The surface covered by this antibody Fv lay at the C-terminal end of a VRR-NUC domain-containing protein from Bacilli, taking in the last helix, the tail after it, and a nearby strand and loop. All structures and effects described here were computed from models of the interface, not measured.

Target sequence: MAGPEKKIEDKIKKYLDSLGAYYLKVHGSMYQPSGTPDILACVNGRFIGIEVKRPDGKGRESALQKSKIKKIRSAGGVAFFAKSVEEVSAMLKHENVI

Starting Fv: VH: QVQLVQSGAEVKKPGASVKVSCKASGYTFTSSNIHWVRQAPGQGLEWMGYINPRSGNTKYAQNFQDRVTMTRDTSISTAYMELSRLRSDDTAVYYCARRALKHEDFRIEYYWGQGTTVTVSS VL: DIVMSQSPSSLSASVGDRVTITCKSSQSLYLSQYEKDALAWYQQKPGKSPKLLIYWASTRASGVPDRFSGSGSGTDFTLTISSLQPEDFATYYCQQYYAYMTFGQGTKLEIK

Folding the sequences together gives this model.
């Protein structure tokens, strides 16, 4: 519960709450597709996938995570890696979600 | 070929409203947001906001928040921008614009309407 | 809001000249998700809508001649026209699309 990613994840969840988003935290499971983003959200009717990274940017991006992000984007959703609430906000604004 | 065709020029008195239309063709209308940008005579480009044609969701620039309404009619692939309580400094050319991102290679395409001149004078 | 500052406001040049126009943003335009800066350059002639020249700071749009090039990153960007042609006399704008849209005030390029 006490990792750098967890602290950022909690701030991101709080930010999503402020937007009126519906979201869930995805925990690893053998019954889920591999590479599923850490947070799945609906913001203004858009499907959003957020993979949370360490605040210092040193977290790893797996090929599988990148592939899932591309698949979400190809389906018309918005998906990205983020290490801060500022990056989440910027991407949602860039993609015209908000 | 992608086209954005706007309604014709308008002359209005202060206090009136104007509604400019932007008809899209050559692509799936609901696949991209429509932005509205204006340009006063001799001045630069000023972003007014956008509409998501699929959902109808909008975002307005602060300067226009209380006077602008953006809508669309997906059945005729048309976006609208209405500006109320017009002032003389609202005299400008009003453009609609579409940004499309190709996710395969991140190529960006921008398409602009021809512009609609709105003149506000007493 | 992201403020875009262009320099110069105007300049006079002759056919064949090399010209540069600079643009500064009030914050970084880098999107790590694309590993690119969300910065575009436009050309606008009187009575016409803007025409895209450069996007992602340095990528030429389709059909734009090789004499147009973009460079820079983060907050500092440059448009260069390597050999000015008669049809290049116009107003040029930088524009950020990191969050919404903000335009520079424009640079008017006039024939000397």
């Amino acid at each position: 519960m006490a990792g750098p990613e967890k602290k950022i994840e909690d701030k991101i969840k709080k930010y999503l709450d402020s937007l009126g988003a519906y979201y869930l935290k995805v925990h690893g499971s053998m019954y889920q597709p591999s590479g599923t983003p850490d947070i799945l959200a609906c913001v203004n009717g858009r499907f959003i996938g957020i993979e949370v990274k360490r605040p210092d940017g040193k977290g790893r991006e797996s090929a599988l995570q990148k592939s899932k992000i591309k698949k979400i984007r190809s389906a018309g959703g918005v998906a990205f890696f983020a290490k801060s609430v500022e990056e989440v906000s910027a991407m949602l604004k860039h993609e015209n979600v908000i | 070929q992608v086209q954005l065709v706007q309604s014709g020029a308008e002359v209005k008195k202060p206090g009136a409203s104007v509604k400019v239309s932007c008809k899209a063709s050559g692509y799936t209308f609901t696949s991209s947001n429509i932005h509205w940008v204006r340009q006063a005579p001799g001045q630069g480009l000023e972003w007014m906001g956008y509409i998501n044609p699929r959902s109808g969701n909008t975002k307005y620039a602060q300067n226009f928040q209380d006077r602008v309404t953006m809508t669309r009619d997906t059945s005729i692939s048309t976006a609208y921008m209405e500006l109320s309580r017009l002032r003389s400094d609202d005299t400008a050319v009003y453009y609609c614009a579409r940004r499309a991102l190709k996710h395969e290679d991140f190529r960006i395409e921008y398409y602009w309407g021809q512009g609609t001149t709105v003149t506000v004078s007493s | 809001d992201i403020v875009m500052s262009q320099s110069p406001s105007s300049l006079s040049a002759s056919v064949g000249d090399r010209v540069t126009i600079t643009c500064k943003s009030s914050q970084s335009l880098y999107l790590s998700q694309y590993e690119k800066d969300a910065l575009a350059w436009y050309q606008q002639k009187p009575g016409k809508s803007p025409k895209l020249l450069i996007y992602w700071a340095s990528t030429r749009a389709s059909g734009v001649p090789d004499r147009f090039s973009g460079s820079g990153s983060g907050t500092d960007f440059t448009l260069t026209i390597s050999s000015l042609q008669p049809e290049d006399f116009a107003t040029y704008y930088c524009q950020q699309y990191y969050a919404y849209m903000t335009f520079g005030q424009g640079t008017k390029l006039e024939i000397k």

Numbering runs sequentially along each chain. At the start, heavy-chain N33, H35 and Y50 hydrogen-bonded to N96 in the target's tail. The light chain lay along the helix around target H94 and reached the strand at target F80 and F81.

The first design, light-chain Y97P+Y100A, sent predicted affinity far below that of the starting Fv, which remained the incumbent. In CDR-L3, Y97 had rested against target H94 and bonded to it through its own backbone, while Y100 had lain against target K93 and I98 and bonded to the I98 backbone. The variant could not be placed reliably. Losing the rings, or straining the loop with proline, may have been responsible.

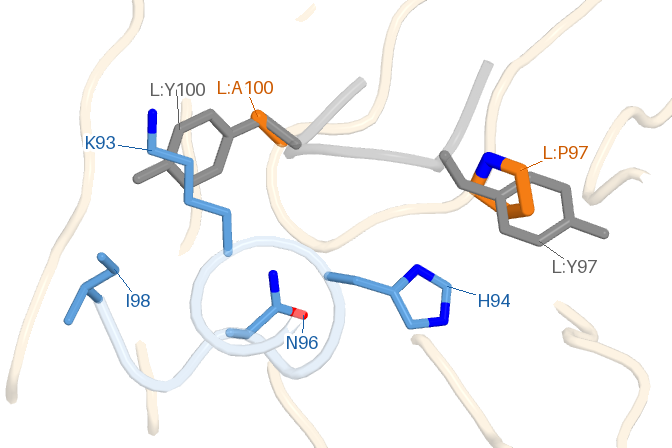
Light-chain Y97P+Y100A laid onto the earlier pose by target K93, H94 and I98, with old side chains gray, new ones orange and target residues blue. Each close-up shows one of several predicted models, with close polar atoms joined by dashes; the description keeps to bonds found in a majority of the models.

Predicted affinity also fell sharply with light-chain L31I+Y34I. In CDR-L1, L31 had touched target H94 and Y34 had hydrogen-bonded to target E95. No dependable binding mode emerged, but isoleucine cannot supply tyrosine's hydroxyl and branches closer to the backbone than leucine, so either edit could have hurt.

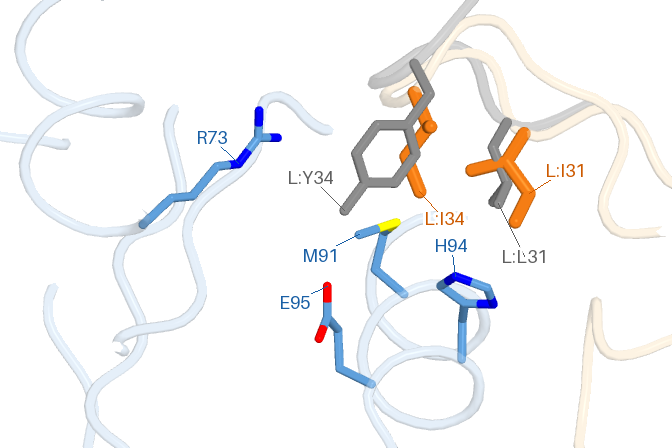
Light-chain L31I+Y34I near target M91, H94 and E95.

Light-chain L31Q+Y98S brought another steep fall in predicted affinity. L31 had packed against target H94, and Y98 of CDR-L3 against target A90. Polar replacements plausibly covered this face of the helix poorly, though the modelled complex was too uncertain to show their contacts.

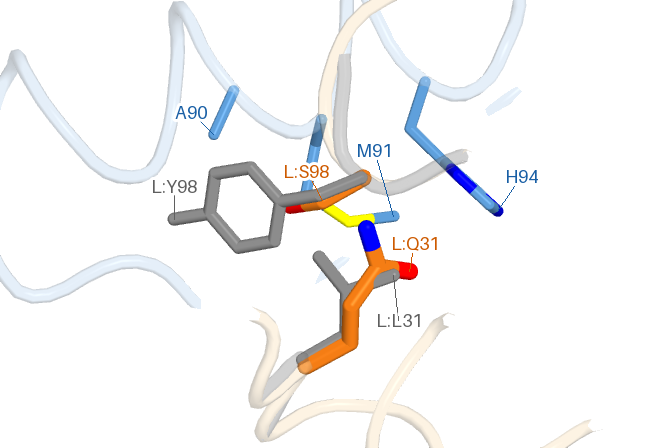
Light-chain L31Q+Y98S laid onto the earlier pose beside target A90, M91 and H94.

With heavy-chain R99G + light-chain L31K, predicted affinity dropped a long way. Glycine removed the CDR-H3 side chain that had bonded to the backbone of target H94, while lysine put a charge where leucine had met that same residue. Support for the helix end may have suffered from both chains, but there was no trustworthy pose to confirm it.

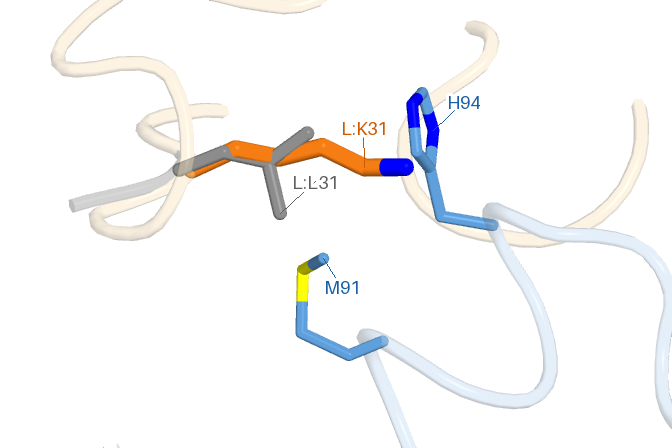
Light-chain L31K laid onto the earlier pose near target M91 and H94.

Heavy-chain N57Y raised predicted affinity and became the incumbent. The CDR-H2 asparagine had hydrogen-bonded to the backbone of target N44, whereas tyrosine lay against both N44 and target I98. Heavy-chain N33 also shifted its bond from the side chain of target N96 to the backbone. A ring spanning loop and tail was apparently worth more than the original polar contact.

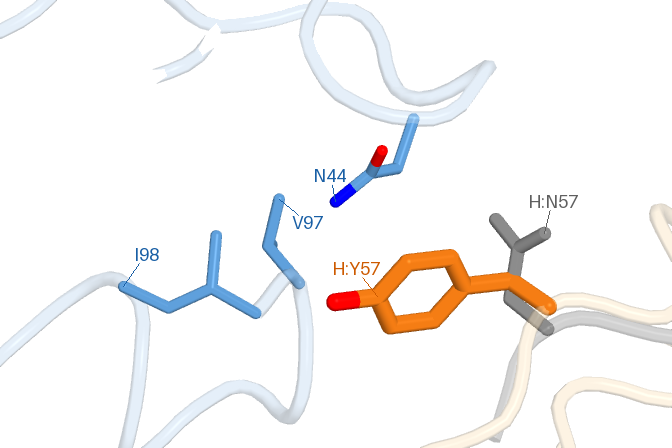
Heavy-chain N57Y with target N44, V97 and I98.

Heavy-chain R99K+H103T left predicted affinity about level and was not kept. In CDR-H3, lysine preserved arginine's bond to the backbone of target H94, and threonine leaned on target R73 as histidine had. Each replacement seemed able to do the old job.

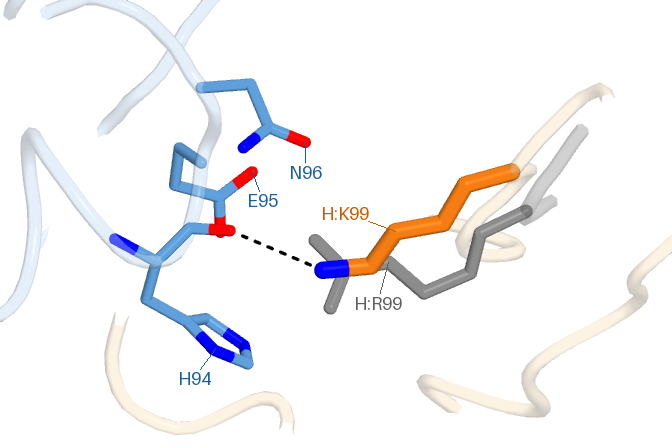
Heavy-chain R99K beside target H94, E95 and N96.

Combining heavy-chain Y57A + light-chain Y98S cut predicted affinity severely. The edits stripped away the ring against target N44 and I98 and the ring against target A90, and the Fv found no reliable placement. The small side chains probably could not reach those surfaces, although the cost of each was not separable.

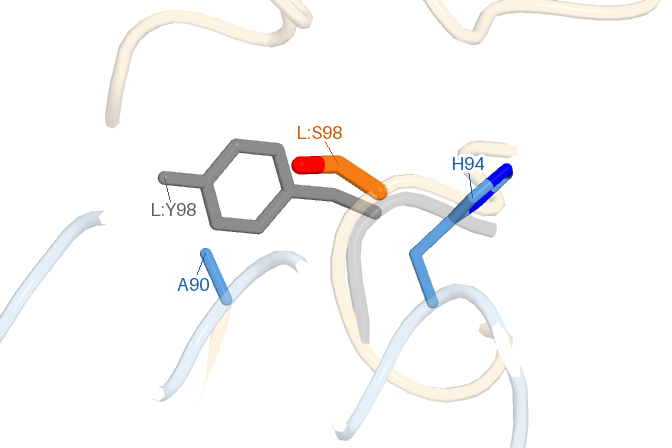
Light-chain Y98S near target A90 and H94.

Heavy-chain Y57D alone produced a large fall in predicted affinity. Aspartate made no lasting contact where tyrosine had covered target N44 and I98, and heavy-chain N33, H35 and Y50 each lost a hydrogen bond to target N96, though N33 now packed against it. A short, negative side chain may have been unwelcome near the target's C-terminus, unsettling the hold on the tail.

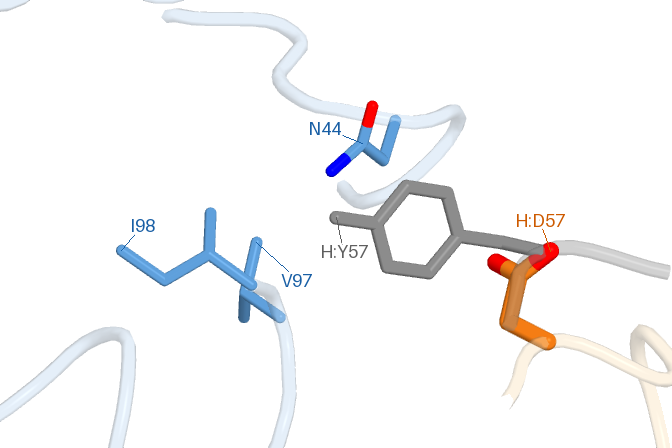
Heavy-chain Y57D with target N44, V97 and I98.

Predicted affinity rose with heavy-chain H35Q+L101V, and both edits joined N57Y in the incumbent. Glutamine in CDR-H1 kept histidine's bond to target N96, while valine in CDR-H3 gave up a glancing contact with target E95. Nearby, heavy-chain H103 moved from target R73 to S74, and heavy-chain F106 settled against R73. The benefit may have come from this CDR-H3 rearrangement, but neither edit could be credited alone.

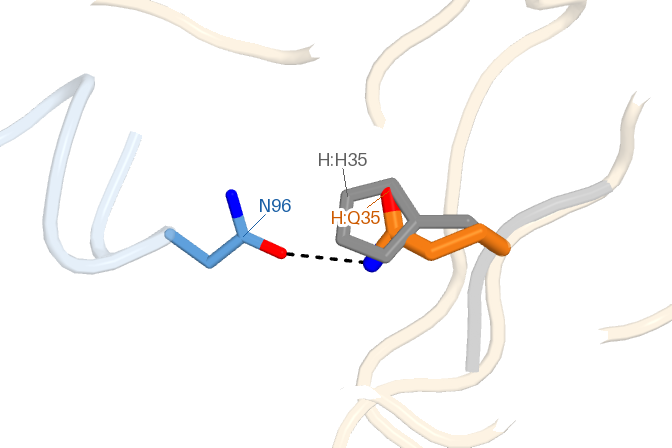
Heavy-chain H35Q beside target N96.

Heavy-chain H103L made no real difference to predicted affinity, so the incumbent stayed. Leucine sat against target S74 just as histidine had, suggesting that this contact did not need the imidazole ring.

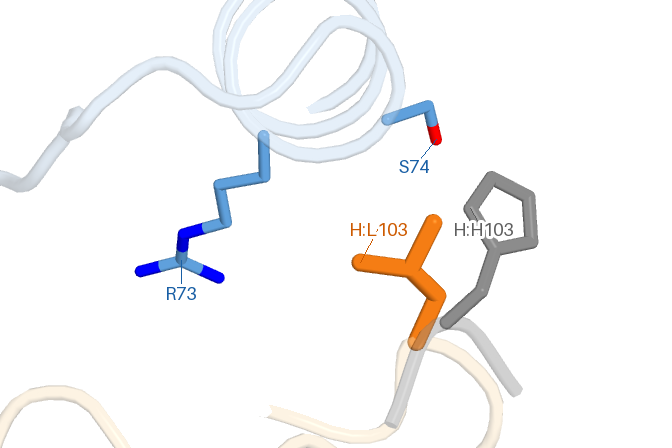
Heavy-chain H103L near target R73 and S74.

Predicted affinity held steady under heavy-chain N33S + light-chain S32T, and neither edit was adopted. Serine in CDR-H1 still hydrogen-bonded to target N96 but lost the bond to its backbone. Threonine in CDR-L1 only grazed target E87, like the serine before it. Light-chain Q33 picked up target R73 as heavy-chain H103 left target S74, so small gains and losses may have cancelled.

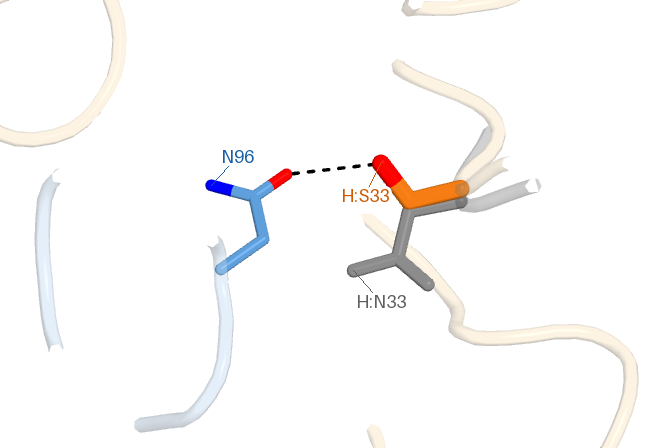
Heavy-chain N33S beside target N96.

Light-chain Q33F lifted predicted affinity and was carried forward. The CDR-L1 glutamine had touched target F80 and M91 and bonded to the backbone of target F81. Phenylalanine gave up that bond but nestled among target I69, R73, F80, F81 and M91. This largely nonpolar patch between strand and helices likely suited an aromatic ring better than an amide. Elsewhere, heavy-chain Y57 gained a hydrogen bond to target N44, and heavy-chain F106 left target R73.

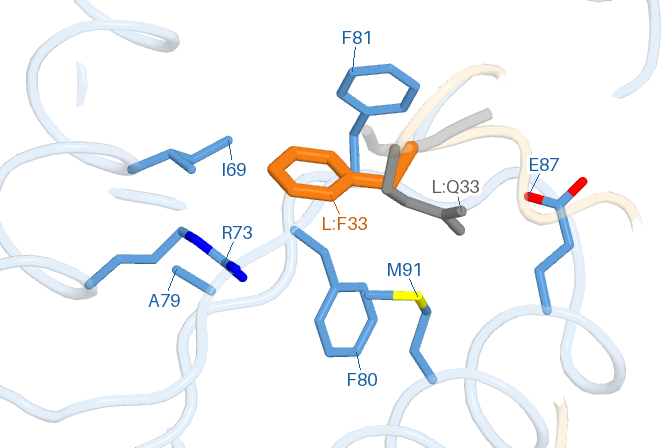
Light-chain Q33F among target I69, R73, F80, F81 and M91.

Light-chain L31V lowered predicted affinity against this new incumbent. Leucine had pressed on target H94, but valine merely brushed target M91. Light-chain Y34 also lost its contact with target H94, and heavy-chain Y57 its bond to target N44. Valine was probably too short to maintain the packing around the histidine.

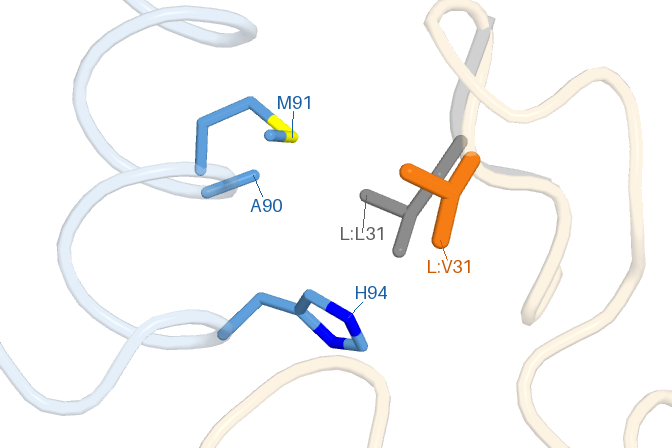
Light-chain L31V near target A90, M91 and H94.

After heavy-chain H103D, predicted affinity was essentially unchanged, and the incumbent stood. Histidine had contacted target R73 and S74, while aspartate scarcely reached S74 and formed no salt bridge with the arginine. As with threonine and leucine, the result suggested that this position contributed little.

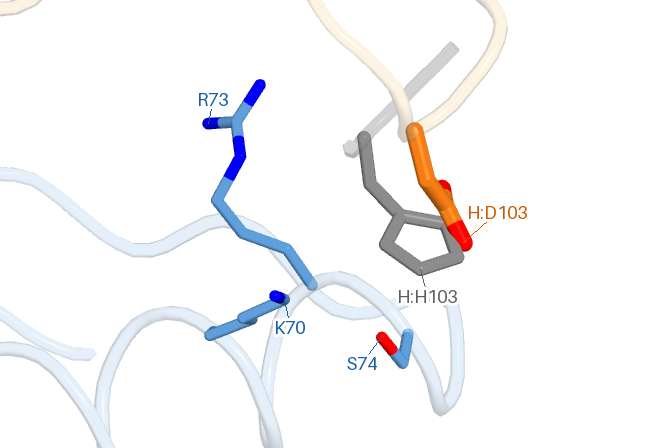
Heavy-chain H103D with target K70, R73 and S74.

Heavy-chain Y50Q + light-chain Y100W drove predicted affinity far down. Y50 in CDR-H2 had bonded to the backbone of target N96 and I98; glutamine still touched and bonded to N96 but lost those backbone links. Tryptophan kept Y100's contact with target K93 and its bond to the I98 backbone, yet no longer packed against I98. Heavy-chain Q35, Y57 and K59 also lost interactions with target N96, N44 and I98, respectively. Together the edits appeared to loosen the fit around the tail.

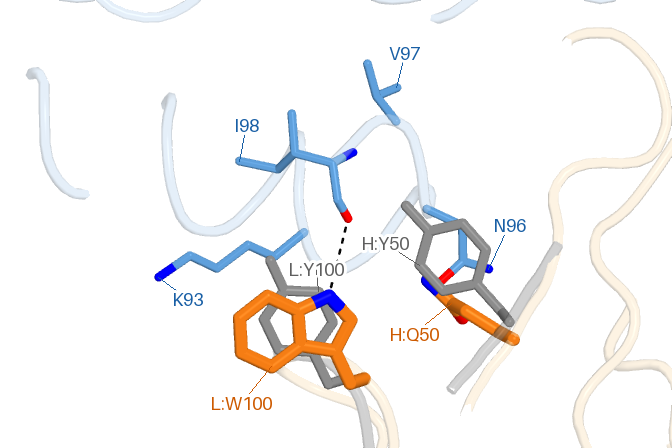
Heavy-chain Y50Q + light-chain Y100W around target K93, N96 and I98.

For light-chain F33W+Y34M, the fall in predicted affinity was large. Tryptophan reached the same target residues as phenylalanine. Methionine, however, made no persistent contact, whereas Y34 had hydrogen-bonded to target R73 and E95 and packed against target M91 and H94. New contacts from heavy-chain R99 and F106 did not compensate. Losing the tyrosine looked the likelier cause, though crowding by tryptophan could not be excluded.

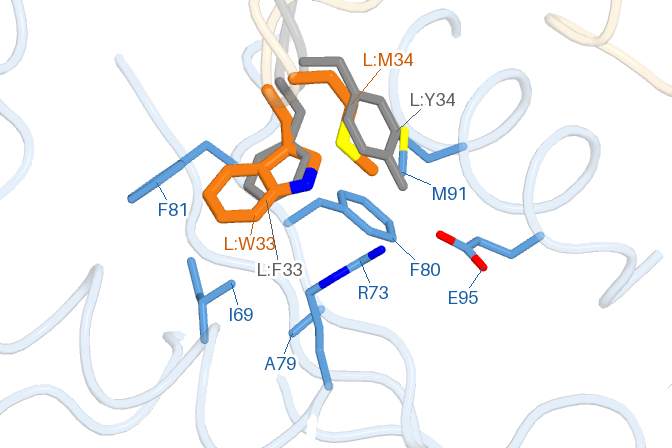
Light-chain F33W+Y34M among target R73, F80, M91 and E95.

Predicted affinity fell with heavy-chain H103L + light-chain K36P. Leucine only skimmed target R73 and S74, where histidine had packed, and neither lysine nor proline in CDR-L1 engaged the target steadily. The contacts did not readily explain the fall, especially as heavy-chain R99 gained a salt bridge to target E95. Since H103L had been neutral in an earlier background, proline may have disturbed CDR-L1.

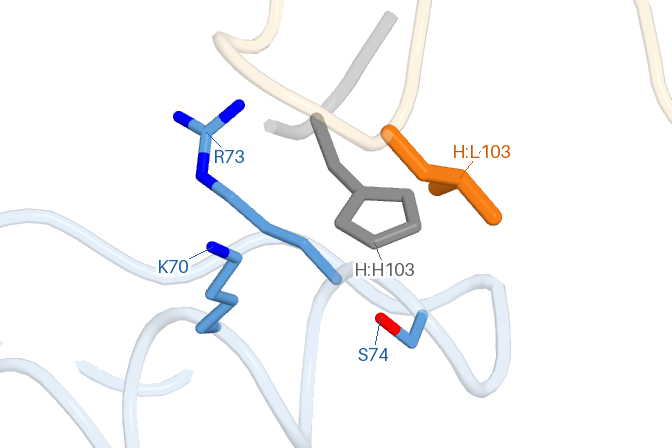
Heavy-chain H103L beside target K70, R73 and S74.

Heavy-chain Y50I + light-chain F33M reduced predicted affinity. Isoleucine lost tyrosine's bonds to the tail backbone and hardly met target I98, while methionine retained most of phenylalanine's patch but missed target I69. Heavy-chain N33 and N52 formed new bonds to the tail, but others disappeared, including those from heavy-chain Q35 to target N96 and heavy-chain Y57 to target N44. Either lost ring could have contributed.

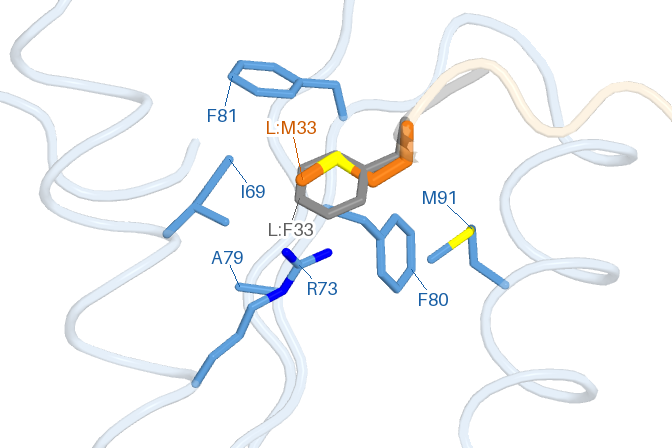
Light-chain F33M among target I69, R73, F80, F81 and M91.

The best design overall carried heavy-chain H35Q+N57Y+L101V and light-chain Q33F. Its interface was modelled with confidence, and its predicted affinity stood far above that of the start.

Final Fv: VH: QVQLVQSGAEVKKPGASVKVSCKASGYTFTSSNIQWVRQAPGQGLEWMGYINPRSGYTKYAQNFQDRVTMTRDTSISTAYMELSRLRSDDTAVYYCARRAVKHEDFRIEYYWGQGTTVTVSS VL: DIVMSQSPSSLSASVGDRVTITCKSSQSLYLSFYEKDALAWYQQKPGKSPKLLIYWASTRASGVPDRFSGSGSGTDFTLTISSLQPEDFATYYCQQYYAYMTFGQGTKLEIK

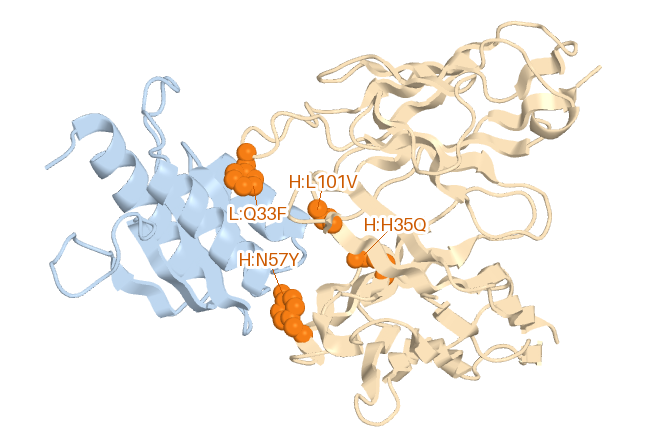
The whole final complex, with the target pale blue, the binder pale orange and side chains that differ from the start as orange spheres.

For this target, the predictions favored aromatic rings at both ends of the site: phenylalanine at light-chain 33 on the nonpolar patch around target F80 and M91, and tyrosine at heavy-chain 57 across target N44 and I98. Between them, leucine was preferred to the shorter valine at light-chain 31, against target H94. Each of these preferences was supported by a single edit.

Paired edits pointed less directly to keeping tyrosines at light-chain 34, 97, 98 and 100 and heavy-chain 50, along the helix and tail. Target N96 was suited by polar partners at heavy-chain 33 and 35, and the backbone of target H94 by a long donor, arginine or lysine, at heavy-chain 99. Heavy-chain 103 tolerated varied chemistry. The predictions argued against shrinking the contact rings, placing aspartate at heavy-chain 57, giving up tyrosine's bonds to the tail backbone and, more tentatively, putting proline into the light-chain loops.